# Side-chain replacements in a minibinder for a YdhG-like protein

How can a small protein fit a surface that mixes positive charges, aromatic rings and exposed loop backbone? Covering nonpolar groups is favorable, but polar groups stripped of water need new partners. That is the problem posed by this site on a YdhG-like domain-containing protein from the Terrabacteria group.

Target sequence: MAAKQPAMSPSDLPVEEVLDRASGPRRAEADELLAMLGEVSGEEPVVWAGRIIGFGEYAYSYESGHRGRAPRLAFAPGPRQHTIYLPDDFSERWPDLVAGLGPHRASKVCLYLTRLTGVNRDALRTLLERTLADTRA

Starting binder, 74 residues: QNVILDIQKFKDAEELLEVVKEELKKGVNFSFTSEKLPVPDIIYLISVVEDYQDGKGVSEKFLLKSMQRMIDKQ

Predicted starting complex, target first:
Amino acid sequence: MAAKQPAMSPSDLPVEEVLDRASGPRRAEADELLAMLGEVSGEEPVVWAGRIIGFGEYAYSYESGHRGRAPRLAFAPGPRQHTIYLPDDFSERWPDLVAGLGPHRASKVCLYLTRLTGVNRDALRTLLERTLADTRA
Amino acid sequence: QNVILDIQKFKDAEELLEVVKEELKKGVNFSFTSEKLPVPDIIYLISVVEDYQDGKGVSEKFLLKSMQRMIDKQ
Repeated sequence: MAAKQPAMSPSDLPVEEVLDRASGPRRAEADELLAMLGEVSGEEPVVWAGRIIGFGEYAYSYESGHRGRAPRLAFAPGPRQHTIYLPDDFSERWPDLVAGLGPHRASKVCLYLTRLTGVNRDALRTLLERTLADTRA
Repeated sequence: QNVILDIQKFKDAEELLEVVKEELKKGVNFSFTSEKLPVPDIIYLISVVEDYQDGKGVSEKFLLKSMQRMIDKQ
């Protein structure tokens, strides 16, 4: 049986089109996140899945036969919030770091920032560095 | 609060979509899980739901197809 193409795929969609999904003051914040993730990763941004700005790439292969590629760091700007994709259960893995971030919401794999106002940039950078270390392995 | 929806517990996309729509109406923070899917597939599905919620080019039909694809991969 031929394996289906993974939905998480890179594309040539212009990064600016995805950044423009952020509205009002979030647009400049999306530029700041783009720069931060680029600096931490040392990679150029690429649009994945038509909506996610990713940096770097890794290959995954599950015993079930599911395989594909994914960005090492990724975020999605939006009209109501920024979504930053972090390792599974990151709040449990690094609770002190997350507690020190400033205003946020967290799910299992997403960090949501309504605005960057009050967000501890050093803590955010550290989370991104931890994510890079995690995704290489 | 945080609601985690286990995709393995749903038999079809219609059932999953109904629950997701209820959670979106409540405004709760939710996520997906599945022991049978790669994490990038979970991230993808979350991103599709977010675009659906934001009116960014994701129709209910496309969301259903995306959900059914994930259910079928399990």

All structures and binding effects here are computed, and confirming them would take experiments. Each step is compared with the current lead, initially the starting binder.

## Step 1: P40I and Q53G

Q: Could P40I with Q53G boost binding?

A: No, predicted binding falls sharply, and the lead stays. In the binder's second helix, Pro40 rests against target Met8, Tyr60 and Ala70. Ile40 instead meets target Trp48, Ile52 and Pro71, and the binder shifts position. Gly53 loses the glutamine's hydrogen bond to target Arg80. Proline may suit the start of this helix, and glycine may loosen its far end, but their effects are not separated.

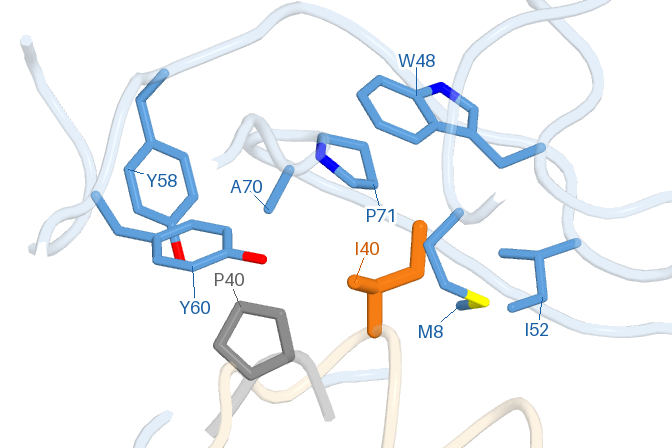
P40I near target Met8, Trp48, Ile52 and Tyr60, with the old side chain gray, the new one orange and target residues blue. Dashes in these pictures mark polar contacts in a single prediction; the text goes by what most predictions agree on, which may be fewer bonds.

## Step 2: Q53Y

Q: Is Q53Y a gain-of-affinity replacement?

A: No, predicted affinity is about the same, so binder Gln53 stays. Tyrosine still lies against target Arg80 but gives up the hydrogen bond. That bond may be dispensable, or the ring may compensate for it.

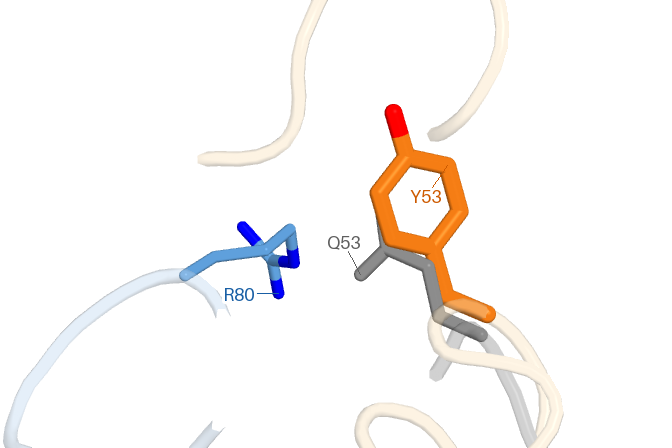
Q53Y beside target Arg80.

## Step 3: K56E

Q: Please excuse the basic question, but what does K56E do to affinity?

A: It leaves modelled affinity alone and is not kept. This binder loop residue moves from target Pro79 to Arg21. Although glutamate and arginine carry opposite charges, no salt bridge appears, so one contact may simply replace another.

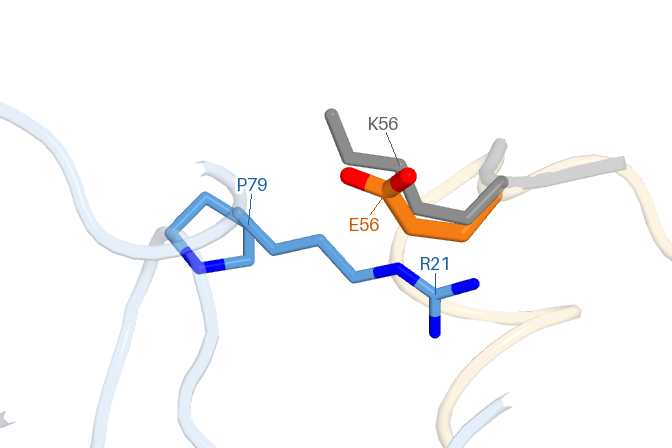
K56E with target Arg21 and Pro79.

## Step 4: N29Q, S31H, D51E and V58D

Q: Say whether N29Q, S31H, D51E and V58D together raise binding.

A: They don't; predicted binding is flat, and none is kept. On the binder's second strand, Gln29 retains a hydrogen bond to target Arg105, while His31 gains one to the backbone of target Lys108. In the second helix, Glu51 pairs only with target Arg51, whereas aspartate also reaches Arg21. Binder Asp58 makes no lasting contact. Gains and losses may cancel.

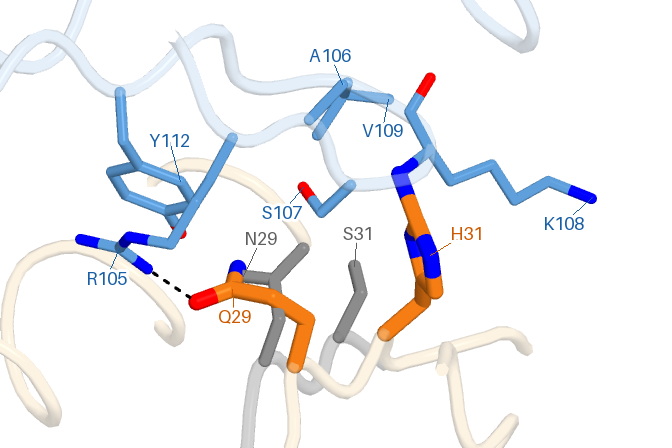
N29Q and S31H near target Arg105, Ser107, Lys108 and Tyr112.

## Step 5: I43V

Q: Tell me if I43V compromises binding.

A: No, computed binding is intact, though the lead keeps Ile43. Both side chains reach from the second helix to target Met8 and Tyr85, suggesting that isoleucine's extra carbon adds little.

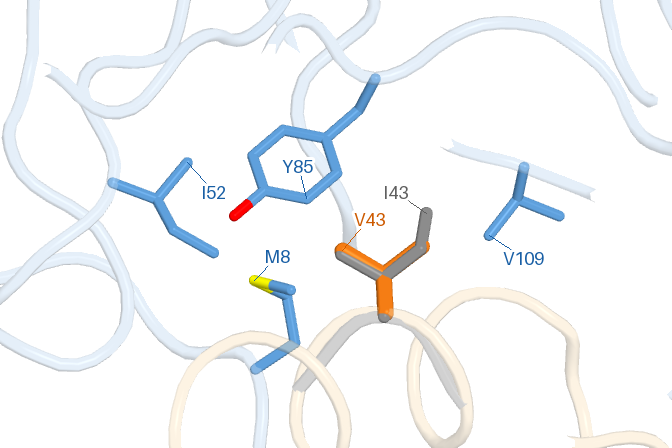
I43V among target Met8, Ile52, Tyr85 and Val109.

## Step 6: S31D, S47A, V48L and E50D

Q: Could S31D, S47A, V48L and E50D strengthen binding?

A: No, binding is expected to stay level, and the lead is unchanged. Binder Asp31 adds hydrogen bonds to target Ser107 and the Lys108 backbone, but the shorter Asp50 loses those to target Thr83 and Tyr112, perhaps an even trade. Binder Ala47 sits against target Arg51 and Ile52 as serine does, and position 48 still only grazes that arginine.

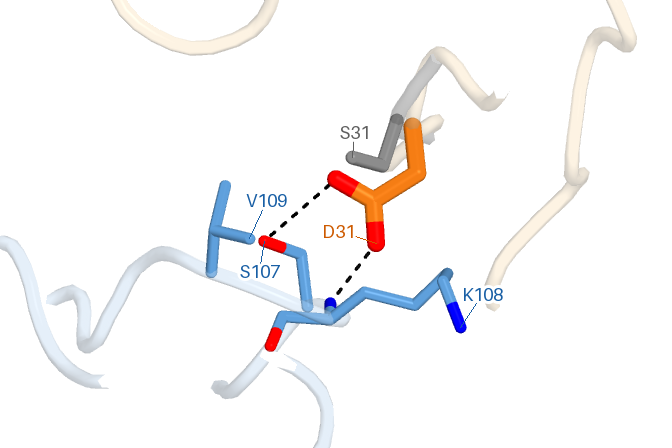
S31D beside target Ser107, Lys108 and Val109.

## Step 7: D54F

Q: Does D54F bring a gain in affinity?

A: No, predicted affinity holds steady, and binder Asp54 remains. Phenylalanine exchanges a salt bridge with target Arg80 for packing across Pro79, Arg80 and Gln81, while binder Gln53 loses its hold on that arginine. The broader contact plausibly offsets the lost polar interactions.

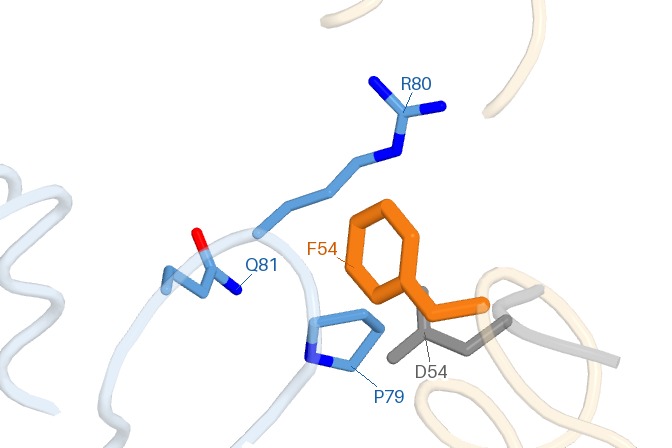
D54F with target Pro79, Arg80 and Gln81.

## Step 8: Q53R and L64E

Q: What do Q53R and L64E do to affinity?

A: They reduce predicted affinity and are dropped. Binder Arg53 loses glutamine's hydrogen bond and puts positive charge near target Arg51 and Arg80. Hydrogen bonds to target Arg105 and Thr83 also disappear. Repulsion is a reasonable explanation, although Glu64, which has no stable target contact, could unsettle the binder's third helix.

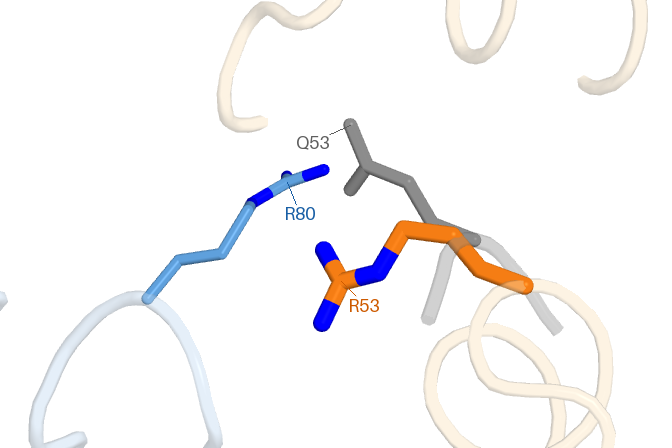
Q53R beside target Arg80.

## Step 9: L37H and D41E

Q: Say whether L37H with D41E raises binding.

A: It doesn't; the pair lowers computed binding and is set aside. Both original residues only skim the target. His37, in a binder loop, now touches target His66, and nearby Glu41 hydrogen-bonds to target Tyr60 and His66. However, binder Val39 loses its backbone hydrogen bond to target Tyr62, and contacts with target Met8 and Gln5 are lost too. The new interactions may cost more than they return.

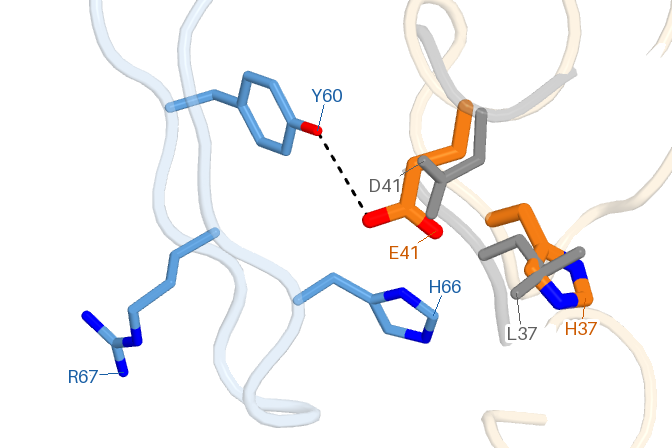
D41E and L37H near target Tyr60, His66 and Arg67.

## Step 10: K73R

Q: Tell me if K73R weakens binding.

A: It doesn't; it strengthens predicted binding, and this variant becomes the current lead. Near the end of the binder's third helix, arginine preserves lysine's contacts with target His66 and adds hydrogen bonds to the backbone of target Ala3 and Gln5. Its several donors may suit these exposed carbonyls. The backbone of binder Lys36 also gains a hydrogen bond to target His66.

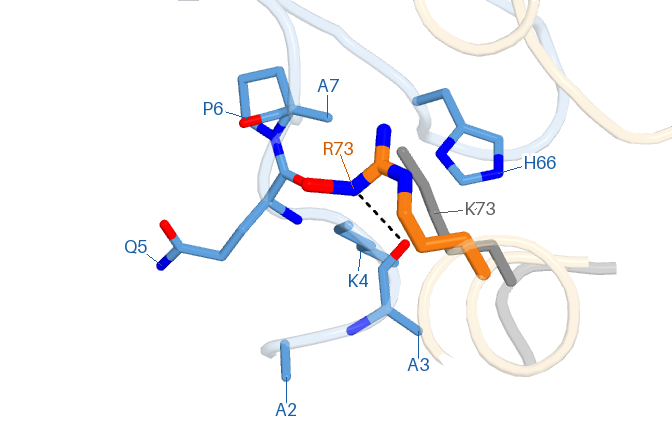
K73R with target Ala3, Gln5 and His66.

## Step 11: F30V and K56L

Q: Could F30V with K56L boost affinity?

A: Yes, modelled affinity rises, and both join the lead. Binder Leu56 lies against target Arg21 as well as Pro79, while strand position 30 only brushes target Tyr112 before and after. Leucine may help by adding nonpolar contact and removing a positive charge near arginine. Yet hydrogen bonds from the binder's second strand also rearrange, reaching target Gln81 and Ser107 and leaving Arg105, so neither replacement earns sole credit.

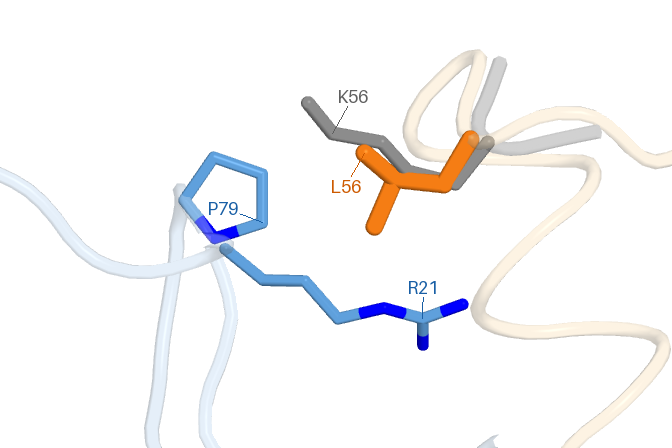
K56L with target Arg21 and Pro79.

## Step 12: R73K

Q: Is R73K a gain-of-affinity replacement?

A: No, predicted affinity is essentially unchanged, so the lead keeps Arg73. Lysine gives up the hydrogen bonds to the backbone of target Ala3, Lys4 and Gln5 but stays against His66. The contacts do not explain why reversing step 10 costs so little in this lead.

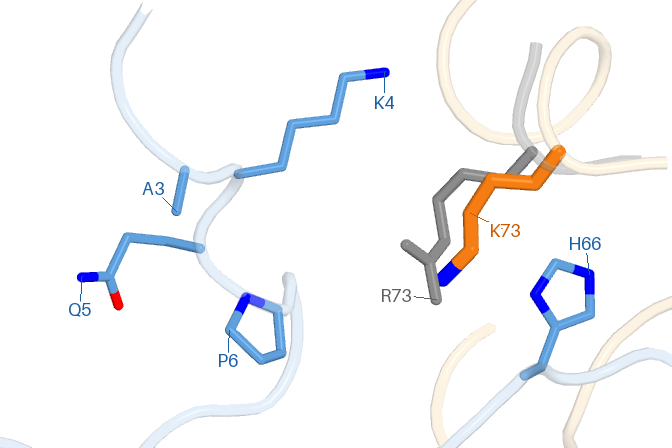
R73K near target Ala3, Lys4, Gln5 and His66.

## Step 13: R73S

Q: A simple question: what does R73S do to affinity?

A: It leaves computed affinity about where it is, and is not adopted. Of arginine's contacts, binder Ser73 retains only the hydrogen bond from its own backbone to target His66. A long side chain therefore seems optional in this lead.

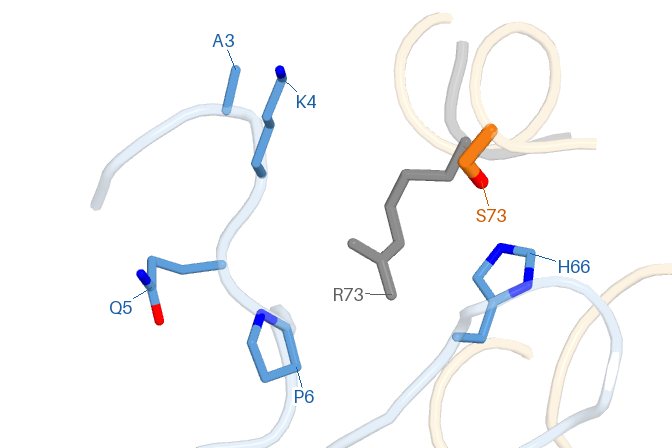
R73S near target Ala3, Lys4, Gln5 and His66.

## Step 14: D41L

Q: Say whether D41L improves binding.

A: It doesn't; predicted binding is flat, and binder Asp41 stays. Aspartate grazes target Ala7, and leucine grazes target Tyr60, so neither is much engaged. Binder Val39 again loses its hydrogen bond to target Tyr62, suggesting that this loss alone does not explain step 9.

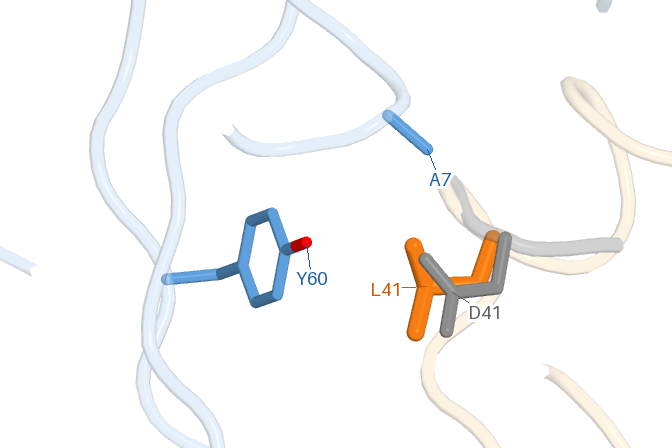
D41L with target Ala7 and Tyr60.

## Step 15: N2I, L5I, S47A and R69K

Q: Tell me if N2I, L5I, S47A and R69K compromise binding.

A: No, modelled binding holds level, and none is carried forward. On the binder's first strand, Ile2 trades a hydrogen bond to the backbone of target Ala106 for wider packing that includes target Arg105 and Tyr112. Binder Ile5 stays off the interface, and Ala47 keeps serine's contacts. Binder Lys69 still bonds to the backbone of target Gln5 but no longer touches Ala7.

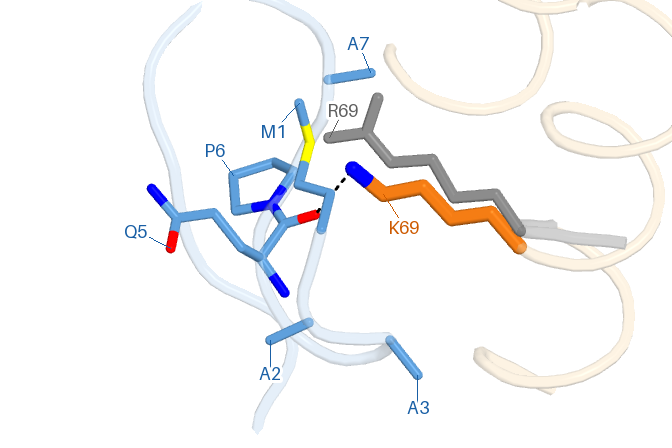
R69K near target Gln5, Pro6 and Ala7.

## Step 16: N2V, I43W, E50N and R73K

Q: Could N2V, I43W, E50N and R73K boost binding?

A: Yes, predicted binding improves, and all are kept. Binder Trp43 retains isoleucine's contacts with target Met8 and Tyr85, then extends to target Leu86 and Val109, touching both and hydrogen-bonding to their backbone. Its large ring and NH donor appear well matched to a nonpolar patch edged with carbonyls.

Binder Val2 swaps a hydrogen bond for packing on target Arg105 and Tyr112. Binder Asn50 preserves the bond to target Thr83, and Lys73 releases the target's N-terminal backbone. Tryptophan is a plausible source of the gain, but it is never tested alone.

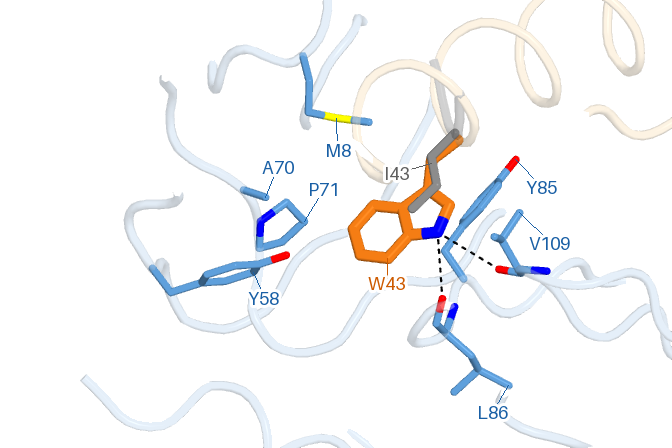
I43W among target Met8, Tyr85, Leu86 and Val109.

## What the predictions favor

The design from step 16 ranks highest, with predicted binding far better than that of the start. It carries N2V, F30V, I43W, E50N and K56L, with position 73 back to lysine.

Final binder: QVVILDIQKFKDAEELLEVVKEELKKGVNVSFTSEKLPVPDIWYLISVVNDYQDGLGVSEKFLLKSMQRMIDKQ

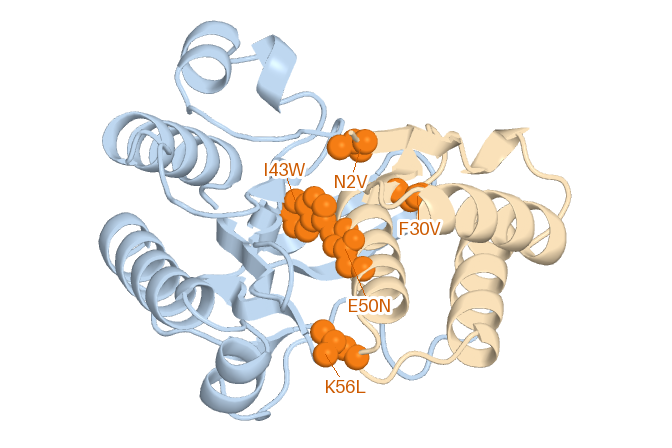
The final complex, with the target pale blue, the binder pale orange and side chains that differ from the start as orange spheres.

The binder's second helix carries much of the interface. The predictions favor Pro38 and Pro40 around its start, against target Tyr60, followed by bulky, largely nonpolar Trp43, Tyr44 and Ile46. Position 47 accepts a small side chain. Farther along, the preference turns polar: a hydrogen-bonding residue at 50 for target Thr83, and an acid at 51 for target Arg21 and Arg51. Binder position 54 accepts aspartate or phenylalanine.

Around this helix, the best model sets binder Leu56 against target Arg21 and Pro79, and uses nonpolar Val2 with polar Asn29 and Ser31 to hold the target loop containing Arg105 and Ser107. Binder position 73 appears tolerant once F30V and K56L are present.

The predictions argue against replacing binder Pro40 while putting glycine at 53, against arginine at 53 with an acid at 64, and against pairing His37 with Glu41. Each warning applies to the pair, since none of these replacements is tested alone.